The starting design was a 65-residue minibinder with an acidic N-terminal loop followed by two helices, and it had no well-defined position on its target, an N-acetyltransferase from Planctomycetota. All structures and binding outcomes here were computed, with nothing measured in the lab.

Target sequence: MNSSATYRVRPVRDNDVPGIVNLIRRVYAEYGQTLDQAEEPHVFDPGAYFRGHGGEFWVADADDTIVATCGVKPVGDDAELKTLYVDAAHRRQGLARRLVDLSLAHAAARDARRLILWSDTRFLDAHRLYQRLGFTLDGLRELKDSNLTWEFGFFKLL

Starting binder sequence: QNVDEEEFEGFDDEELKKLYKEIQKLLEKLNHVKDPEEKKKIQEELIDTYIEFMEVAADDEEEEQ

In silico complex, binder last:
């Protein structure tokens, strides 16, 4: 269950994209969901979407396999955390916490008022993590996407 | 865009199991309701139930080392 793998958490490189897409497809399959490029283009070019707009996108690499992702980018006076995924085989290793902490630090260094995020209402374990990290629930929205997604909104003042 | 570090595991606590099932019922209702006022009412109930779930789950949390 718990892996003793060494993780390299680093900014994304262009050649990581196939591994990122594969990770997200594996995670979505756990919920019977599909990854659609038209609905989530940021997954297929995270460098441009995040870093190209003042943000950053990180990956966690274990033995040349991408096993976790997370991005952050400015949105007005706030920053938005987006695309946080952890491979099932590598959960409970602190990766999501490390990635959220990187996003908080990145946003704080750029004087964002708060870090916001939207999380699928079905991902209750992620919501517990955000609550433990000091995020506050403040929204609910319907995406009206092919997966019929509803999301809770969370924020943390910086 | 939103995946947890931990997969949601079933809880042994009967109250948490009950609240989890109620959250799933409310989400299903939201996907089928047509009346805007009823939809808003269900959304409010979902948020209230979710807050209760998280409060109870926090009392039972032993995941962090």
């Amino acid at each position: 269950m718990n892996s003793s793998a060494t993780y390299r958490v680093r900014p994304v490189r262009d050649n990581d994209v196939p591994g990122i897409v594969n990770l997200i497809r594996r995670v979505y399959a756990e919920y019977g969901q599909t990854l659609d490029q038209a609905e989530e283009p940021h997954v297929f070019d995270p460098g441009a979407y995040f870093r190209g707009h003042g943000g950053e996108f990180w990956v966690a690499d274990a033995d040349d396999t991408i096993v976790a992702t997370c991005g952050v980018k400015p949105v007005g006076d706030d920053a938005e955390l987006k695309t946080l995924y952890v491979d099932a085989a590598h959960r409970r290793q602190g990766l999501a916490r490390r990635l959220v902490d990187l996003s908080l630090a990145h946003a704080a260094a750029r004087d964002a008022r708060r870090l916001i995020l939207w999380s699928d209402t079905r991902f209750l374990d992620a919501h517990r993590l955000y609550q433990r990290l000091g995020f506050t629930l403040d929204g609910l929205r319907e995406l009206k996407d092919s997966n019929l997604t509803w999301e809770f909104g969370f924020f943390k003042l910086l | 865009q939103n995946v947890d570090e931990e997969e949601f595991e079933g809880f042994d606590d009967e109250e948490l199991k009950k609240l989890y099932k109620e959250i799933q019922k409310l989400l299903e209702k939201l996907n089928h309701v047509k009346d805007p006022e009823e939809k808003k009412k269900i959304q409010e109930e979902l948020i209230d139930t979710y807050i209760e779930f998280m409060e109870v789950a926090a009392d039972d949390e032993e995941e962090e080392q």

## Variant 1: positions 30 and 63

With p.Leu30His + p.Glu63Asp, predicted binding was weaker. The first replacement put a polar ring in place of a hydrophobic side chain in helix 1, and the second shortened an acid near the end of helix 2. Neither design docked convincingly, so no contact could explain the drop. The starting design was kept.

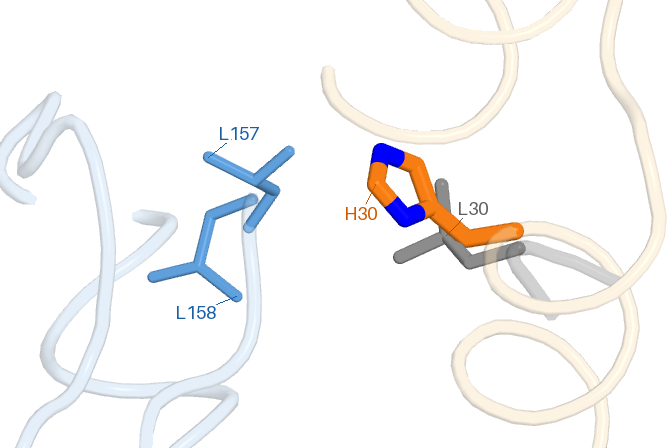
Close-up of p.Leu30His near target Leu157 and Leu158, with the old binder overlaid on the new pose (old side chain gray, new one orange, target residues blue). The close-ups each come from a single predicted structure, whose polar contacts are dashed; the text goes by what most predictions agree on, which may be fewer bonds.

## Variant 2: positions 1 and 8

The pair p.Gln1Leu + p.Phe8Leu left predicted binding essentially unchanged. Both residues lay in the N-terminal loop, where one leucine replaced an amide and the other an aromatic ring. The binder still found no settled position, and the pair was dropped.

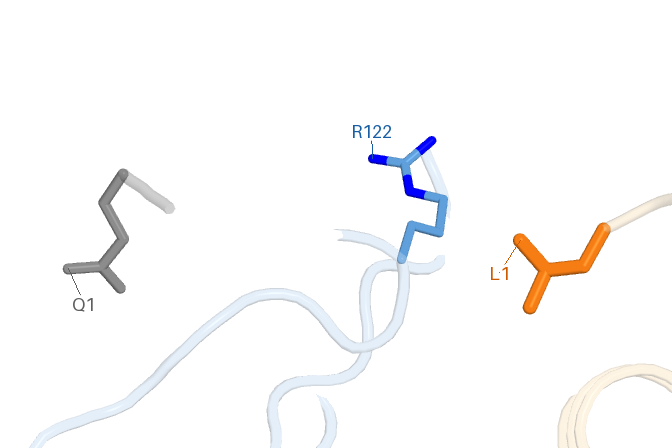
The p.Gln1Leu site near target Arg122, with the old binder overlaid on the new pose.

## Variant 3: position 27

After p.Leu27Val, in helix 1, predicted binding was far stronger. The binder now took up a defined pose, with Val27 resting against target Thr121 and Trp150. Valine is one carbon smaller than leucine and branches next to the backbone, and that compact nonpolar shape may have let the helix seat against those residues. This became the best design so far.

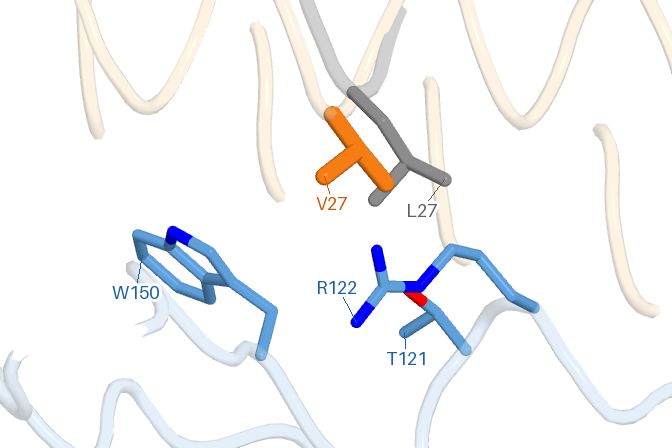
The p.Leu27Val replacement beside target Thr121, Arg122 and Trp150.

## Variant 4: position 31

Predicted affinity decreased sharply with p.Asn31Ile. Asn31, one turn along helix 1 from Val27, had hydrogen-bonded to target Trp150 and to the backbone of target Leu148. An isoleucine side chain cannot form such bonds, and the variant no longer had a reliable pose. The amide therefore seemed to help hold the helix in place, and it stayed.

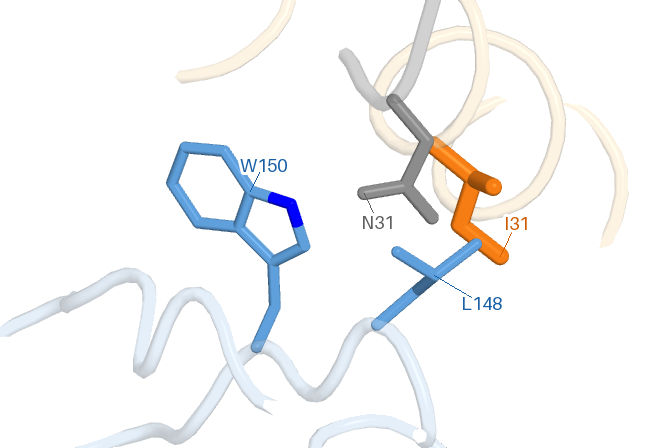
Target Leu148 and Trp150 around p.Asn31Ile.

## Variant 5: position 27

The replacement p.Val27Ile was expected to reduce affinity. Isoleucine kept the contact with target Thr121 but lost the one that valine had made with Trp150. Since the two side chains differ by a single carbon, the fit here appeared sensitive to exact size and shape. Val27 was retained.

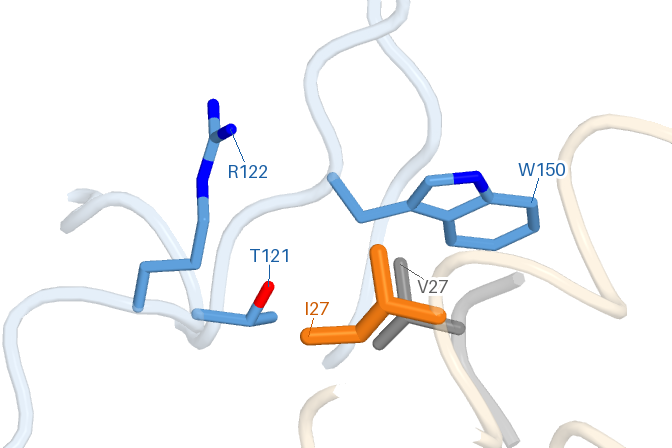
The p.Val27Ile replacement with target Thr121, Arg122 and Trp150.

## Variant 6: positions 10 and 43

For p.Gly10Asp + p.Gln43Tyr, predicted binding was reduced. In the loop, Asp10 formed a salt bridge with target Arg92, where glycine had made no lasting contact. In helix 2, Tyr43 lay against target Leu140 and Trp150 as glutamine had, adding a hydrogen bond to the Leu140 backbone.

Farther along, the backbone of binder Met54 gained a hydrogen bond to target Gln131, but target Arg128 lost its packing with Met54 and its salt bridge with binder Glu61. Those losses may have outweighed the gains. Neither replacement was kept.

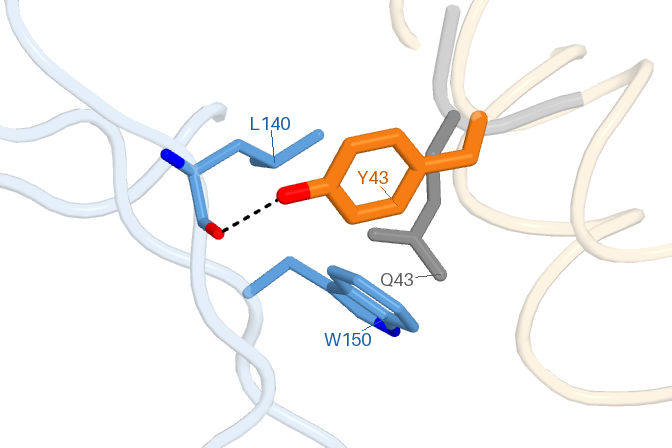
Close-up of p.Gln43Tyr with target Leu140 and Trp150.

## Variant 7: position 4

Predicted affinity was about the same after p.Asp4Glu. This loop residue had only grazed target Arg91, and the longer acid also brushed Tyr31 and Phe123 without engaging them firmly. Elsewhere, binder Glu61 lost a salt bridge to target Arg132. The extra reach brought no net benefit, so Asp4 remained.

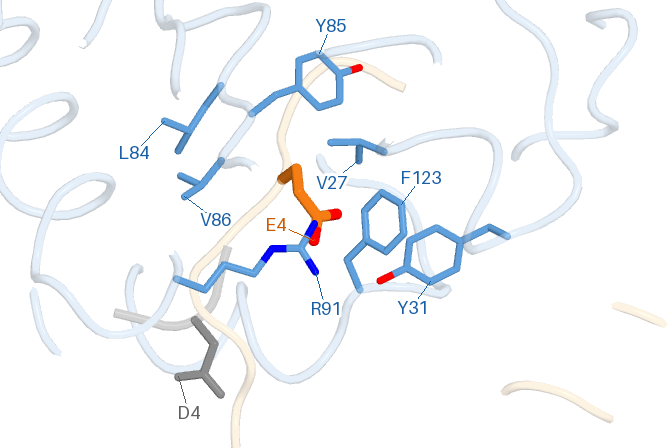
The p.Asp4Glu site with target Val27, Tyr31, Leu84, Tyr85, Val86, Arg91 and Phe123, the old binder overlaid on the new pose.

## Variant 8: positions 5 and 23

Combining p.Glu5Met + p.Ile23Phe made predicted binding much weaker. Glu5 in the loop had lightly touched target Ala96 and Leu129, while Ile23 in helix 1 had skimmed Thr121 and Leu124. The variant lost its defined pose altogether. A phenyl ring might have crowded the helix, or the loop's charge might have mattered, but such faint contacts could not settle which. The pair was discarded.

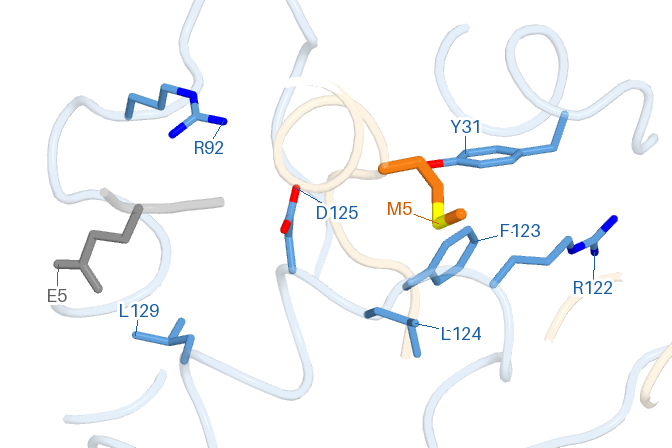
The p.Glu5Met site with target Tyr31, Arg92, Arg122, Phe123, Leu124, Asp125 and Leu129, the variant overlaid on the earlier pose.

## Variant 9: positions 24 and 30

With p.Gln24His + p.Leu30Met, both in helix 1, predicted affinity decreased substantially. Gln24 had lain against target Arg122, whereas histidine found no consistent partner. Met30 preserved leucine's contact with target Trp150, but binder Val27 came away from Thr121. The helix seemed to have loosened along the target's Thr121–Arg122 loop, though either replacement could have been responsible. Both were dropped.

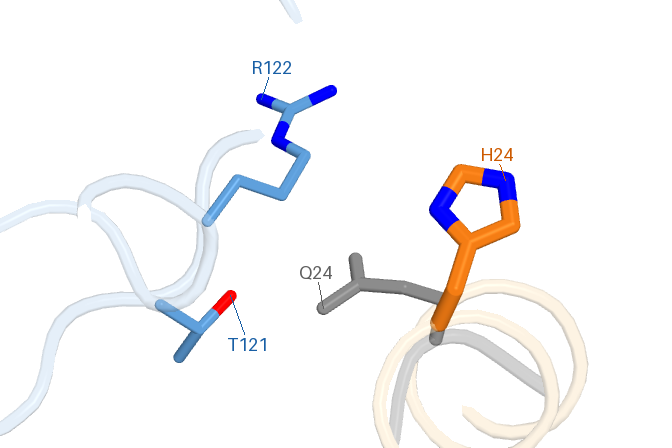
The p.Gln24His replacement next to target Thr121 and Arg122.

## Variant 10: positions 30 and 53

Predicted binding was improved by p.Leu30Ala + p.Phe53Trp. Despite its small size, Ala30 still met target Trp150. In helix 2, Phe53 had contacted only target Leu124, while the larger indole also reached His127 and Arg128. The pose shifted, and binder Met54 gave up its contact with Arg128.

Tryptophan offers a broad face for an arginine to lie against, and alanine may have given helix 1 room to settle, but their contributions were not separated. Both were carried forward in the new best design so far.

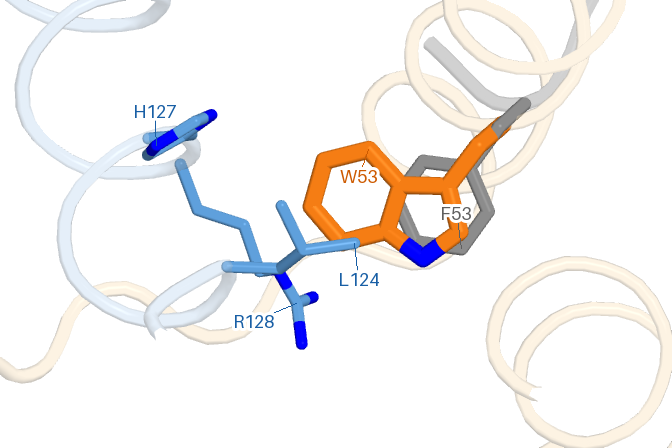
Close-up of p.Phe53Trp with target Leu124, His127 and Arg128.

## Variant 11: positions 47 and 50

The helix 2 pair p.Ile47Leu + p.Tyr50Leu gave weaker predicted binding. Leu47 extended isoleucine's contact with target Leu140 to Leu137 and Phe152. Tyr50, however, had nestled among target Leu124, His127, Leu137, Phe152 and Phe154 and hydrogen-bonded to His127, and leucine retained only Leu137 and Phe152.

As the binder moved, its Ile23 reached target Phe152 and its Met54 reached Phe154, but its Tyr20 lost a hydrogen bond to the target's Arg122 backbone. Extra nonpolar contact apparently did not make up for the lost polar bonds, and the pair was not kept.

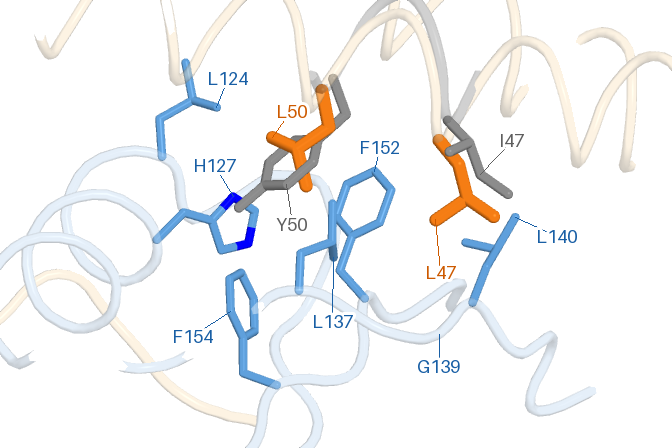
The p.Ile47Leu + p.Tyr50Leu pair with target Leu124, His127, Leu137, Gly139, Leu140, Phe152 and Phe154.

## Variant 12: position 64

Predicted binding was effectively unchanged with p.Glu64Gly. At the end of helix 2, Glu64 had made only glancing contact with target Arg92, and glycine made none that persisted. Although the pose moved, this side chain seemed to contribute little. The replacement was not adopted.

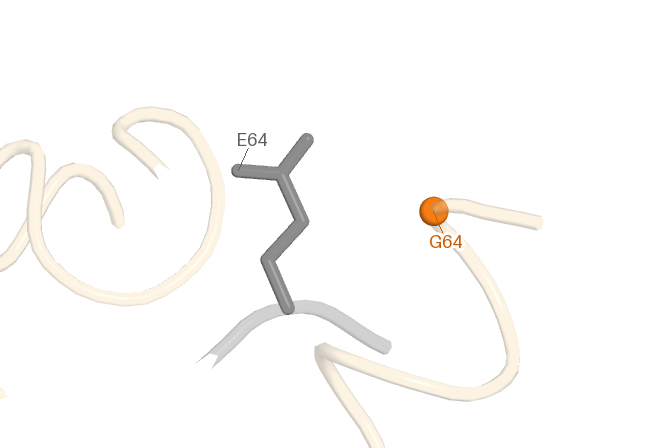
The p.Glu64Gly site, with the old binder overlaid on the new pose and no target residue near enough to draw.

## Variant 13: positions 1 and 43

Introducing p.Gln1Trp + p.Gln43Trp was expected to reduce affinity greatly. Neither residue at position 1 engaged the target steadily. Trp43 contacted target Leu140 and Trp150 as glutamine had, but the pose shifted and binder Lys39 lost its contact with Trp150. A bulky ring at 43 may have displaced its neighbor, though the contacts hardly explained so large a drop. Both glutamines stayed.

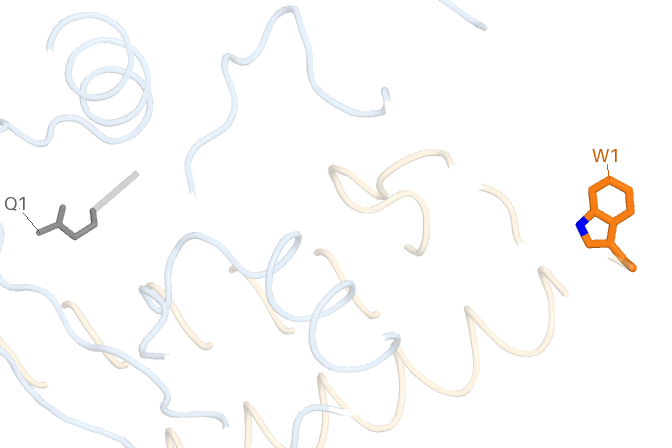
The p.Gln1Trp site, with the old binder overlaid on the new pose and no target residue within drawing range.

## Variant 14: position 39

Predicted affinity decreased with p.Lys39His. Early in helix 2, Lys39 had formed a salt bridge with target Glu142 while lying against Trp150. Histidine kept the Trp150 contact but offered Glu142 only a hydrogen bond. The binder also shifted, taking its Gln43 off target Leu140. Being shorter and mostly uncharged, histidine was probably a poorer partner for the acid, and Lys39 was retained.

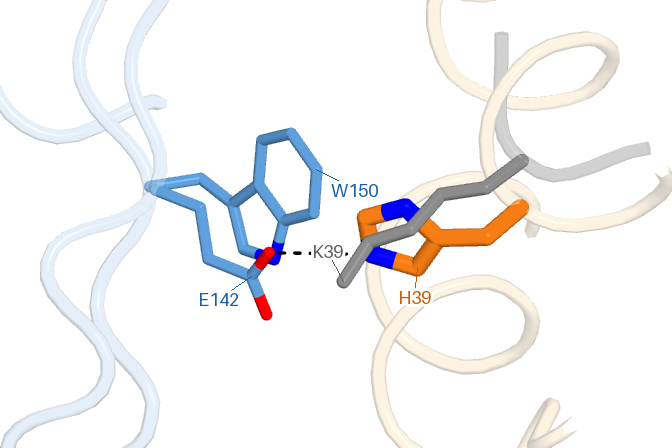
The p.Lys39His replacement beside target Glu142 and Trp150.

## Variant 15: positions 27 and 51

For p.Val27Leu + p.Ile51Phe, predicted binding was far weaker. Both larger side chains kept their predecessors' partners: target Thr121 and Trp150 for Leu27, and Leu137 for Phe51 in helix 2. But the pose changed, and binder Tyr20 and Gln24 lost hydrogen bonds to the backbone of target Arg122 and Thr121, respectively. Binder Tyr50 left target Phe154, and binder Glu7 came close to the like-charged target Asp125.

Leucine could evidently reach the same residues as valine, but perhaps only with the helix displaced. Phe51 may have contributed too, and neither was kept.

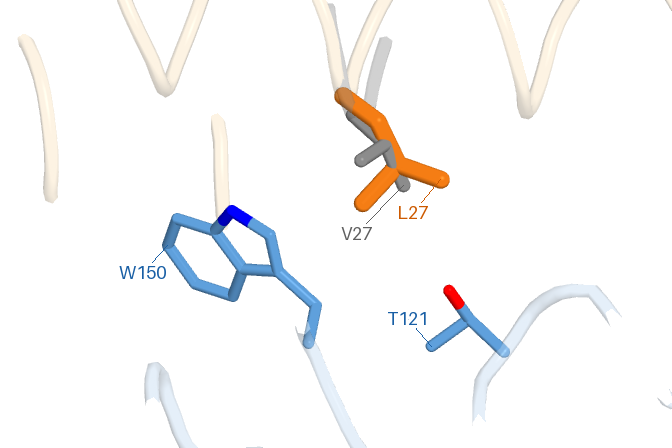
Target Thr121 and Trp150 around p.Val27Leu.

## Variant 16: positions 50 and 61

With p.Tyr50His + p.Glu61Asp, both in helix 2, predicted affinity increased. His50 kept tyrosine's hydrogen bond to target His127 and its packing with Leu137 and Phe152, while giving up the rest. Glu61 had lain against target Arg132 and paired with its charge, whereas the shorter Asp61 formed salt bridges with both Arg128 and Arg132.

In the adjusted pose, the backbone of binder Gln1 hydrogen-bonded to target Glu151, and binder Glu5 gained a hydrogen bond to target Tyr31 and a salt bridge to Arg91. Unlike leucine, histidine preserved the polar link at position 50, which may have mattered more than bulk, but the credit belonged to the pair. This became the best design so far.

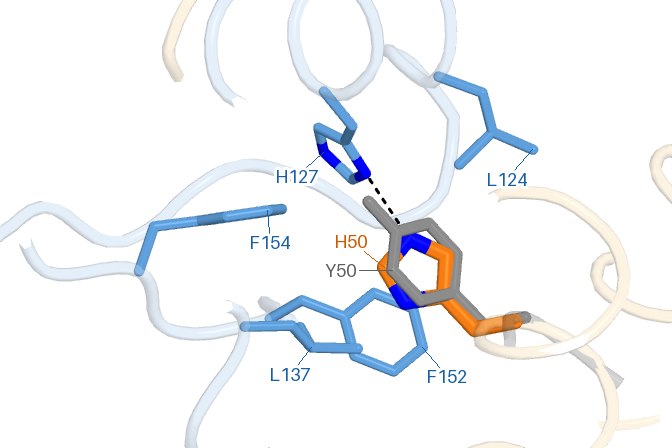
Close-up of p.Tyr50His with target Leu124, His127, Leu137, Phe152 and Phe154.

## Variant 17: positions 1 and 27

Predicted binding was greatly reduced by p.Gln1Trp + p.Val27Thr. Trp1 lost the backbone hydrogen bond to target Glu151. Thr27 stayed against target Trp150 but exchanged its packing on Thr121 for a hydrogen bond. The binder shifted, bringing its Ile23 onto target Leu124 and its His50 onto His127 and Phe154, while its Glu5 lost target Tyr31 and Arg91 and its Glu6 lost Ala96.

Threonine is shaped like valine, so its polarity may have been unwelcome, but the loosened loop was just as plausible a cause. The pair was discarded.

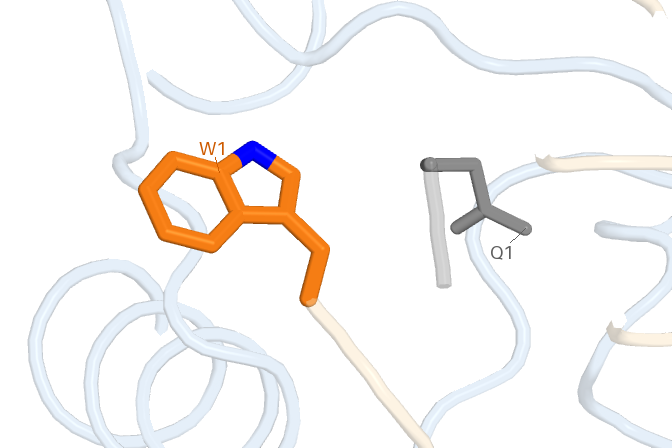
The p.Gln1Trp site, with the old binder overlaid on the new pose and no target residue close enough to show.

## Variant 18: position 20

After p.Tyr20Glu, in helix 1, predicted binding stayed about level. Glutamate kept the contact with target Leu124 but lost tyrosine's packing and backbone hydrogen bond at Arg122. The binder's loop also lost its links from Gln1 to target Glu151, Glu5 to Arg91 and Glu6 to Ala96. New packing of binder His50 with target His127 and Phe154, and of binder Ile51 with target Leu137, may have compensated. Tyr20 was kept.

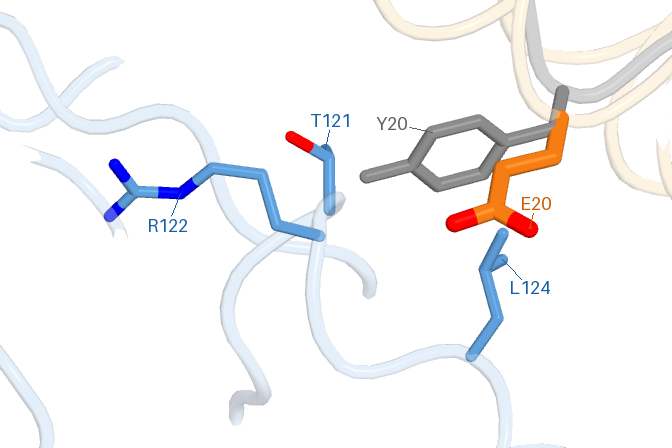
The p.Tyr20Glu replacement with target Thr121, Arg122 and Leu124.

## The final design and what this target wants

The best design overall was variant 16, carrying p.Leu27Val + p.Leu30Ala + p.Tyr50His + p.Phe53Trp + p.Glu61Asp. It had a well-defined modelled interface and far stronger predicted binding than the start.

Final binder sequence: QNVDEEEFEGFDDEELKKLYKEIQKLVEKANHVKDPEEKKKIQEELIDTHIEWMEVAADDDEEEQ

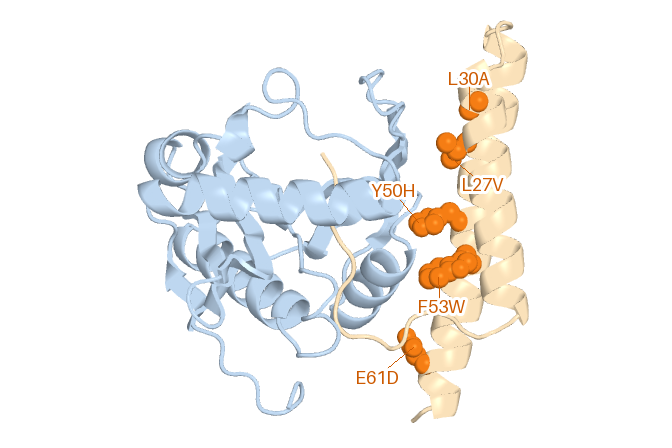
The whole final complex, with the target pale blue, the binder pale orange and side chains that differ from the start as orange spheres.

Around target Trp150, the predictions favored compact, nonpolar Val27, a hydrogen-bonding amide at binder position 31, and a long, positive Lys39 reaching target Glu142. Single replacements supported each of these. Binder Gln24 held the target's Thr121–Arg122 loop, while Gln43, Leu46 and Ile47 covered target Leu140.

On evidence from paired replacements, the predictions also favored a small residue at binder position 30, a ring at 50 able to hydrogen-bond to target His127, a broad aromatic at 53 against target Leu124 and Arg128, and a short acid at 61 between target Arg128 and Arg132. The acidic N-terminal loop added contacts near target Leu84, Arg91 and Arg92, though these varied between designs, and binder positions 4, 20 and 64 tolerated the replacements tried.

The predictions argued against enlarging Val27, making position 31 hydrophobic or removing the charge at 39. With less certainty, they disfavored a polar residue at 27, tryptophan at 1, and large aromatics at 23, 43 or 51.